Interviewer: What makes this site a hard chemical problem? The target is a PemK/MazF family toxin, from a type II toxin-antitoxin system in Sphingomonadaceae. The binder is a minibinder of 63 residues.
Target sequence: MSDASLSPHDVAVVHVPFIEREGGRKRPVVILSSQEANKATGVAVVAMITRGDAPAWHGDMTISHYEEAGLRKPCKIRMKLYTVETAELTPVGRLQTADRSALTSGLRRLLAL
Starting design: MKYPFIHAAPPSSEKIKKNNLEMLKLLYQLFKKNGLITEKEIKEGIKEYIKFAKEELEKRKKQ

This is the structural model for those sequences.
């Protein structure tokens, strides 16, 4: 239940390598898809979280309250979306209200939600 | 801007390939509803994923 109960704005680590990452390292992501969809499909839609000092990319969103979200270093959310099996995700935190609002606004601009 | 940033992770099994494909289709429909991607681009993206997934699973069989 808890490991399969992923909700929007949860911050998690991914246990499988992405193409641009070698060595199978854990990478933080933010969950975008609804808890209901995650449970029904076994797959979640996530956005990449990367170091705050990584070169700028269009749509990057700085995480203002990264410690409270379970992140040890300044980070930003990149609008690079992946589908990932929920079994490969381990929750480590959740975005704070201001960061959730900023993410929602950014996604609405991108996806017309 | 083009949307090369909608991806599915490499599948580890036929079950994962199926689940990833279904979620990818849902994402594509959301983007299509908003005018961000065309039906032609969706069909091409699905074909590319199926080819990619088949190749990844074949690599696993050879190991």
């Amino acid at each position: 239940m808890s490991d399969a109960s992923l909700s929007p704005h949860d911050v998690a680590v991914v246990h499988v390598p992405f193409i641009e990452r070698e060595g199978g390292r854990k990478r933080p992501v933010v969950i975008l898809s609804s808890q209901e969809a995650n449970k029904a499909t076994g797959v979640a839609v996530v956005a990449m979280i990367t170091r705050g000092d990584a070169p700028a990319w269009h749509g990057d969103m700085t995480i203002s309250h990264y410690e409270e979200a379970g992140l040890r270093k300044p980070c930003k959310i990149r609008m690079k979306l992946y589908t990932v099996e929920t079994a490969e995700l381990t929750p480590v935190g959740r975005l704070q209200t201001a960061d959730r609002s900023a993410l929602t606004s950014g996604l609405r601009r991108l996806l017309a939600l | 801007m083009k949307y090369p940033f909608i991806h599915a992770a490499p599948p580890s099994s036929e079950k994962i390939k199926k689940n990833n494909l279904e979620m990818l289709k849902l994402l594509y429909q959301l983007f299509k509803k908003n005018g961000l991607i065309t039906e032609k681009e969706i069909k091409e993206g699905i074909k590319e994923y199926i080819k990619f997934a088949k190749e990844e699973l074949e690599k696993r069989k050879k190991q």

Designer: The site mixes unlike surfaces. A strand running from K80 to E85 offers backbone groups that want hydrogen bonds, with a positive charge at one end and a negative one at the other. Beside it lie greasy residues: V43, V45, L110 and L111. A binder has to cover the grease without stranding the polar groups. The starting design has no reliable modelled position on the target. Everything here, structures and binding effects alike, is computed rather than measured, and may be wrong.

Interviewer: Take H7F first. Residue 7 is in the binder's first strand. What does the swap do?

Designer: Predicted binding is about unchanged, so H7 stays. In the starting design H7 has no dependable contacts to compare. In the mutant, F7 lies against the target's K80 and Y82, and its backbone pairs with L81 and T83. A plausible pose appears, then, but no predicted gain comes with it, and the contacts don't say why.

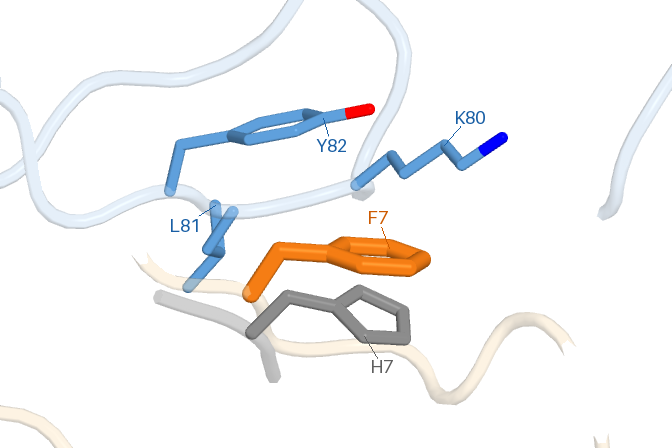
H7F, with the old side chain in gray, the new one in orange and the target's K80, L81 and Y82 in blue. Dashes in these pictures mark polar contacts in a single prediction; some don't hold up in repeat predictions, and the text doesn't count them.

Interviewer: Next is N20Y, on the binder's first helix. Asparagine is small and polar; tyrosine is a large ring with a hydroxyl. How does it fare?

Designer: It is a poorer predicted binder, and N20 is kept. Neither version gives a trustworthy pose, so no contact can be credited or blamed. The extra bulk may be hard to place, but that is only a guess.

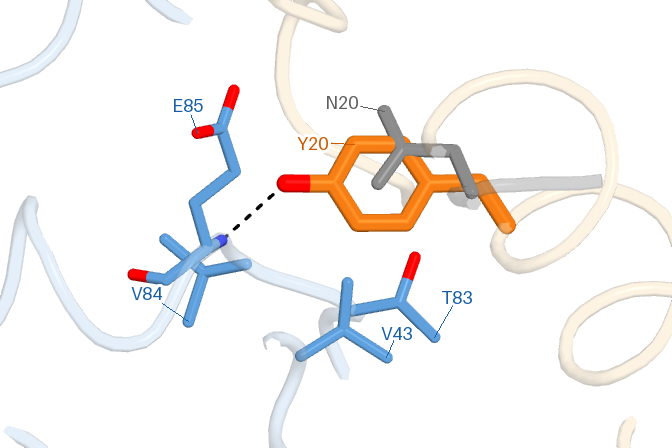
N20Y, shown with the target's V43, T83, V84 and E85.

Interviewer: F5H changes the loop just before the first strand, trading a greasy ring for a more polar one. What happens?

Designer: This mutant is more likely to bind, by the model, and H5 joins the working design. F5 had no dependable placement. H5 rests against the target's K80, while its backbone pairs with L81. One likely reason is that a polar ring is more at ease than phenylalanine at a partly exposed edge.

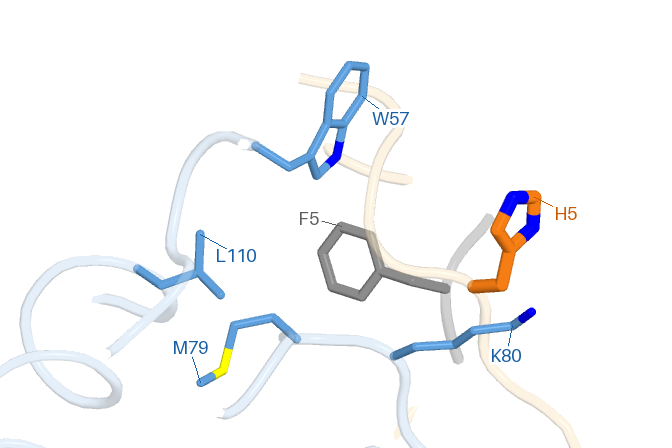
F5H, shown with the target's W57, M79, K80 and L110.

Interviewer: With H5 in place, residue 7 comes up again as H7V. Does a small, greasy side chain change the picture?

Designer: Hardly: the model ranks the two about level, and H7 remains. H7 touches K80 and Y82; V7 keeps Y82 but swaps K80 for F18. The backbone bonds to L81 and T83 survive. Since those bonds don't depend on the side chain, they may be why this position is so tolerant.

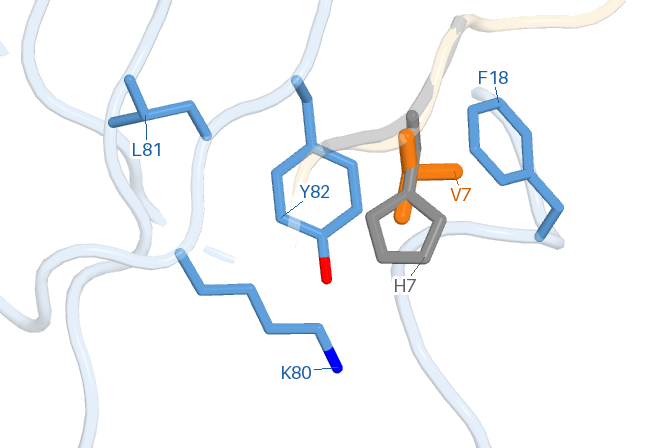
H7V, shown with the target's F18, K80, L81 and Y82.

Interviewer: I6P puts a proline into that same first strand. What is the result?

Designer: The swap is predicted to impair binding badly, so I6 stays. I6 itself makes only slight contact with the target's L81, yet with P6 the reliable pose is gone. Proline is rigid and lacks the backbone N-H that strands use for pairing, so it probably disturbs the strand rather than one side-chain contact.

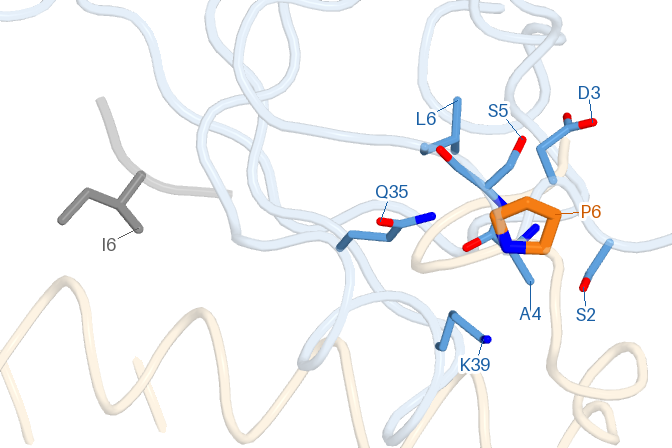
I6P, with the variant laid onto the earlier design's pose and the target's S2, D3, A4, S5, L6, Q35 and K39 drawn.

Interviewer: Back to the helix, with N20H. Histidine is also a ring, though smaller than tyrosine. Does it behave differently?

Designer: Yes, predicted binding is much stronger, and H20 is carried forward. N20 has a hydrogen bond to the target's T83. H20 keeps one and also lies against V43, T83 and V84. Elsewhere, M1 leaves H58 and I16 leaves V43, losses the model evidently tolerates. The likely advantage is a side chain that offers both a flat ring and polar atoms.

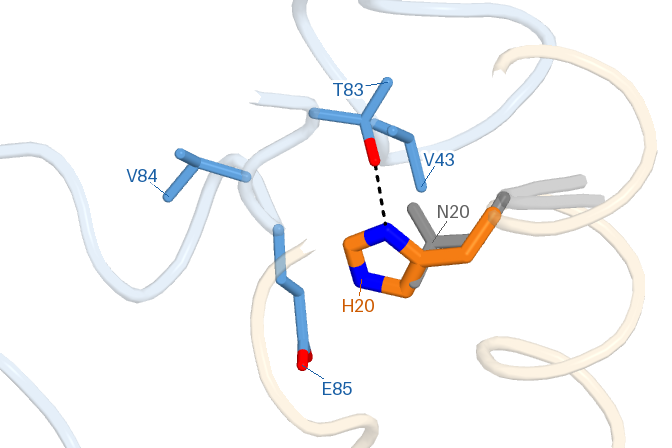
N20H, shown with the target's V43, T83, V84 and E85.

Interviewer: H20F tests that idea, since it keeps a ring and removes the polar atoms. What does the model say?

Designer: Much less likely to bind, and H20 stays. The contacts with V43, T83 and V84 and the hydrogen bond to T83 all go, because F20 leaves no dependable pose. Phenylalanine cannot make that side-chain hydrogen bond, which suggests that a ring alone is not enough here.

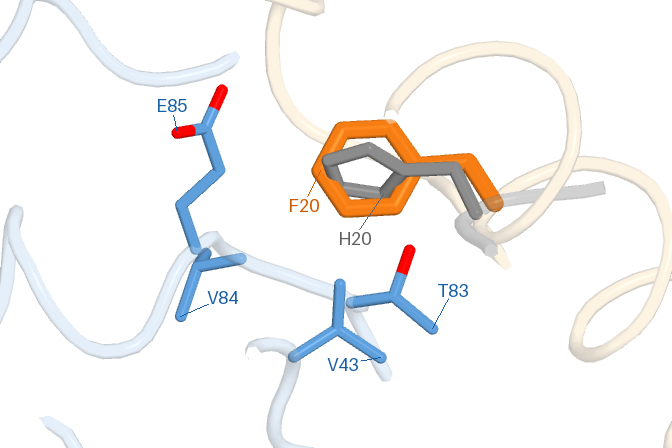
H20F, shown with the target's V43, T83, V84 and E85.

Interviewer: A8S is a small change in the first strand, adding a single hydroxyl. Where does it land?

Designer: It makes a poorer predicted binder, so A8 remains. A8 only grazes the target's T83, whereas S8 forms a hydrogen bond with it. On paper that is a gain, and the contacts don't explain the loss. Perhaps burying a polar hydroxyl costs more than the bond returns.

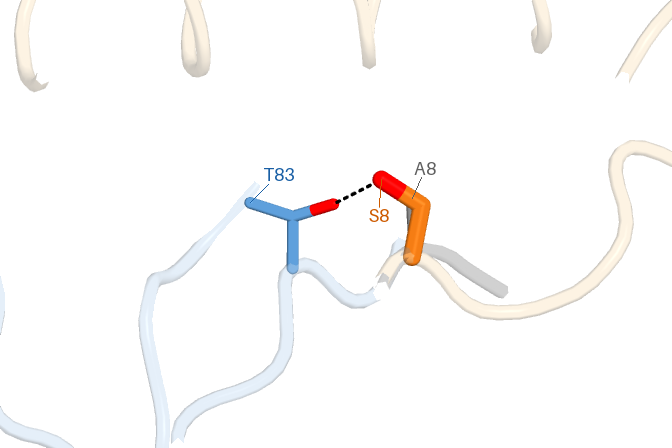
A8S, shown with the target's T83.

Interviewer: S12R is in the loop ahead of the helix, near the target's acidic E85. Does a positive charge there help?

Designer: No, the mutant is predicted to bind less well, and S12 is retained. S12 has a hydrogen bond to E85. R12 makes a salt bridge with E85, lies along it and adds a backbone hydrogen bond. The charges match, so the listed contacts look richer, and they offer no reason for the drop.

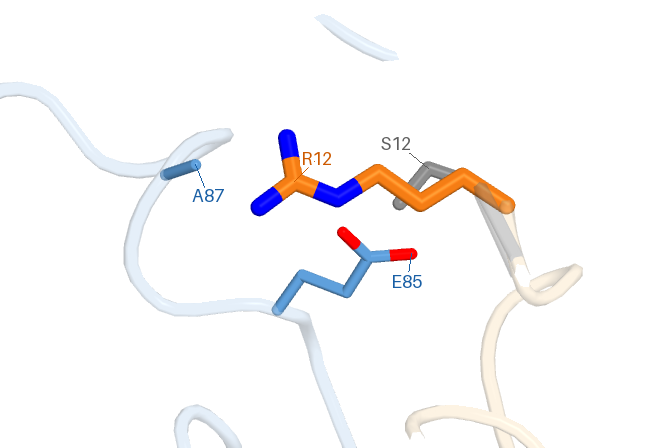
S12R, shown with the target's E85 and A87.

Interviewer: I16R also brings in an arginine, this time on the first helix. How does it compare?

Designer: Predicted binding is stronger, and R16 enters the working design. I16 sits against the target's E85. R16 still does, and its side chain also reaches the backbone of T41 with a hydrogen bond. Nearby, S12 gains a backbone bond to E85, and H20 now both touches E85 and hydrogen-bonds to it; H5 loses W57. A long, positive side chain probably suits this acidic, polar corner better than a greasy one.

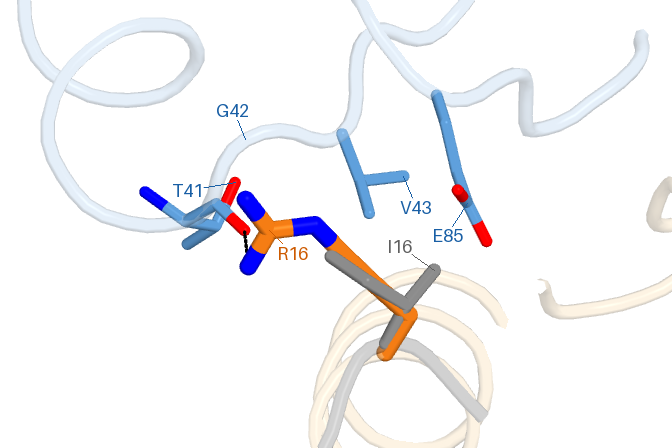
I16R, shown with the target's T41, G42, V43 and E85.

Interviewer: K33E reverses a charge further along the helix. Does it matter?

Designer: It makes little difference to predicted binding, and K33 stays. Neither K33 nor E33 has a lasting contact with the target. There are small shifts elsewhere: L24 comes up against T83, while M23 leaves V45 and T83. With residue 33 away from the interface, a near-neutral result is unsurprising.

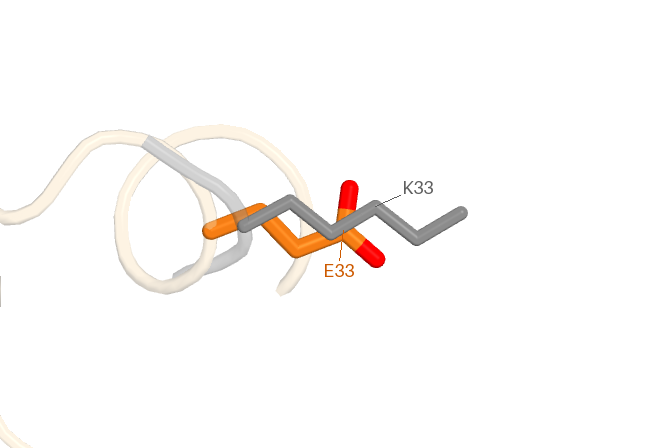
K33E, with no target residue close enough to be drawn.

Interviewer: I6L returns to the first strand with a side chain of the same size and greasiness, branched differently. Is it equivalent?

Designer: Not by the model, which expects weaker binding; I6 is kept. L6 makes fuller contact with the target's L81 than I6 does. Meanwhile A9 comes away from F18, and F31 from L81 and L110. The local gain may be bought at the expense of these neighbors.

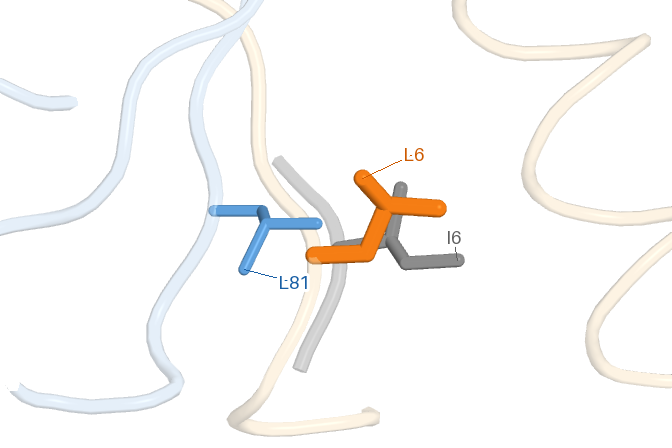
I6L, shown with the target's L81.

Interviewer: E22L replaces a charged helix residue with a greasy one. What follows?

Designer: The swap is predicted to improve binding, and L22 is carried forward. Neither E22 nor L22 has a lasting contact with the target. The only recorded change is that H5 once more rests against W57. That is too little to explain the gain, and any benefit within the binder itself would be speculation.

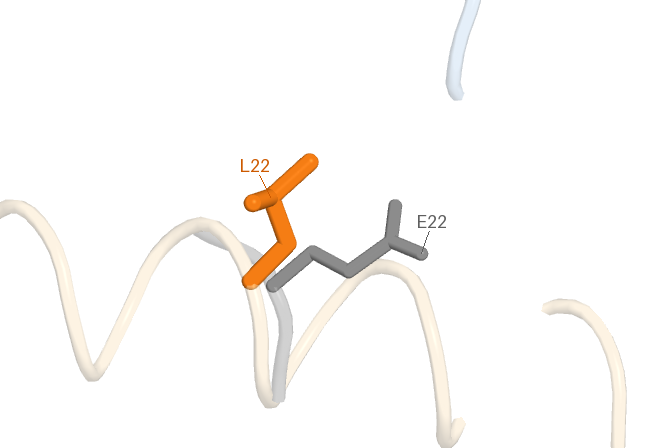
E22L, with no target residue close enough to be drawn.

Interviewer: Residue 8 gets a much larger side chain in A8L. Can the strand take it?

Designer: Apparently not: predicted binding is far weaker, and A8 stays. A8 lightly touches the target's T83; with L8 the dependable pose disappears. Leucine is much bulkier than alanine, so crowding is the likely problem.

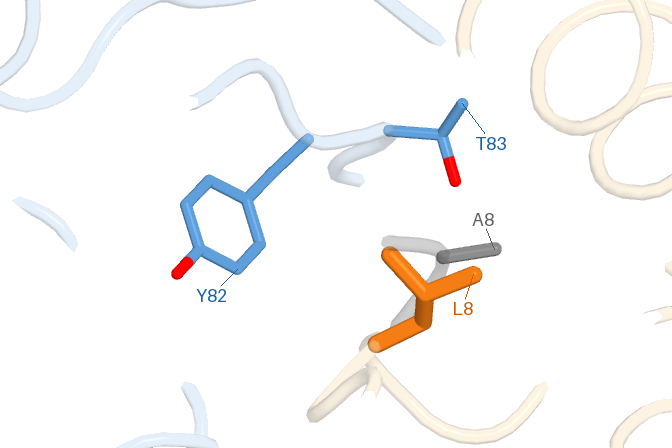
A8L, shown with the target's Y82 and T83.

Interviewer: N34K is near the end of the first helix. It exchanges a short polar side chain for a long charged one. What is the verdict?

Designer: This mutant is less likely to bind, by the model, so N34 remains. N34's side chain hydrogen-bonds to the backbone of the target's L110 and lies against L111. K34 bonds to the backbone of R109 instead and spreads over L110, L111 and A112. At the same time R16 loses its bond to T41, and L36 its contact with L110. A long, charged chain may sit less comfortably on this greasy patch than a compact amide.

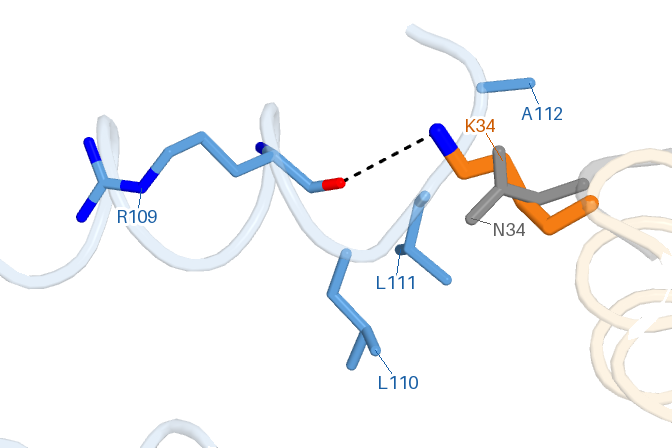
N34K, shown with the target's R109, L110, L111 and A112.

Interviewer: L27F enlarges a greasy helix residue. Is more greasy surface better?

Designer: The model says no, ranking it a poorer binder, and L27 is kept. L27 rests against the target's V45. F27 holds that contact and adds L81 and L111, while I6 moves onto L81 and H7 loses K80. More contact does not bring better predicted binding here; the larger ring may push its surroundings out of place.

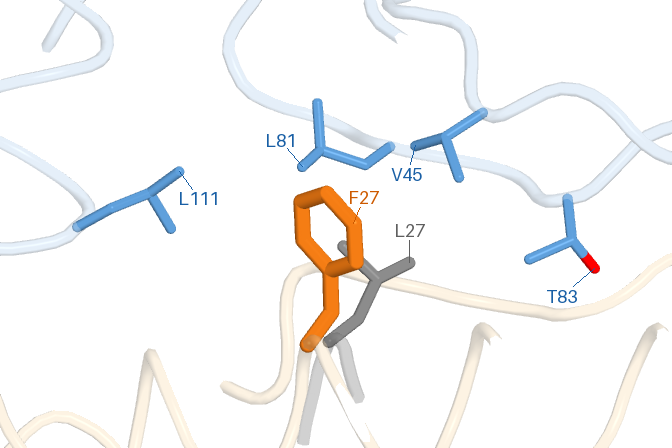
L27F, shown with the target's V45, L81, T83 and L111.

Interviewer: And L27R puts a charge at the same position?

Designer: Predicted binding is badly impaired, and L27 stays in the working design. Its contact with V45 is gone, along with any reliable pose. Arginine's charge is probably a poor match for a greasy neighbor such as V45.

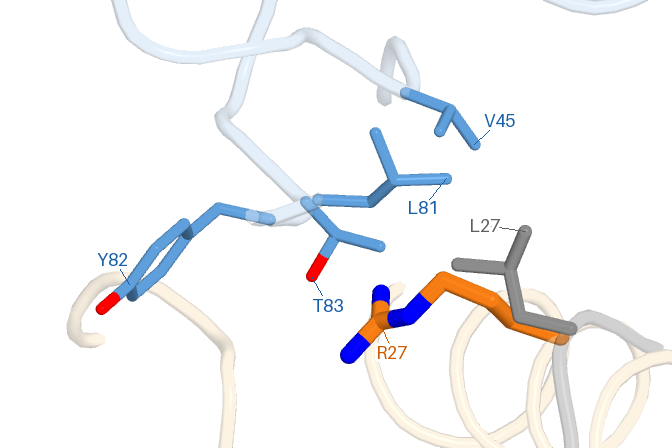
L27R, shown with the target's V45, L81, Y82 and T83.

Interviewer: So which sequence stands as the overall best?

Designer: The working design carrying F5H, N20H, I16R and E22L. It is predicted to bind far better than the starting design, and its modelled interface is now a confident one.
Final design: MKYPHIHAAPPSSEKRKKNHLLMLKLLYQLFKKNGLITEKEIKEGIKEYIKFAKEELEKRKKQ

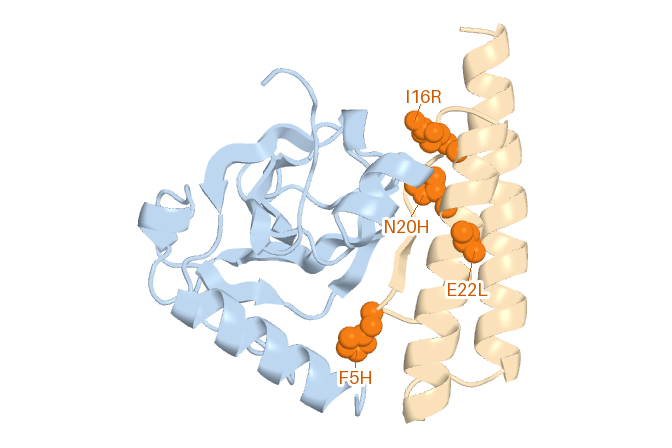
The whole final complex, with the target in pale blue, the binder in pale orange and the side chains that differ from the start as orange spheres.

Interviewer: What, then, does this target want from a binder?

Designer: The predictions favor a strand paired with the target's L81 and T83 through the backbone of H5, H7 and A9. Along it, position 5 prefers histidine to phenylalanine, and position 7 accepts histidine, phenylalanine or valine about equally. Position 6 favors isoleucine over leucine and, above all, over proline. Position 8 should stay as small as alanine.

On the helix, position 20 carries much of the interface. Histidine, touching V43, T83, V84 and E85, is favored over asparagine, tyrosine and phenylalanine, so a compact ring with polar atoms looks best. Position 16 suits arginine, which reaches T41 and lies by E85. That doesn't make every positive charge near E85 welcome, because position 12 prefers serine to arginine.

The greasy side calls for fit more than size. Leucine at 27 is preferred to phenylalanine and far preferred to arginine. M23 also covers V45, and F31 covers L81, L110 and L111, though neither was varied. At 34, asparagine is favored over lysine. Leucine at 22 helps for reasons the contacts don't show, and position 33 hardly matters.

What to avoid, by these predictions, is proline or bulk in the strand, charge against V45, and the assumption that extra contacts mean stronger binding. S12R, N34K and L27F all add contacts and are still ranked lower.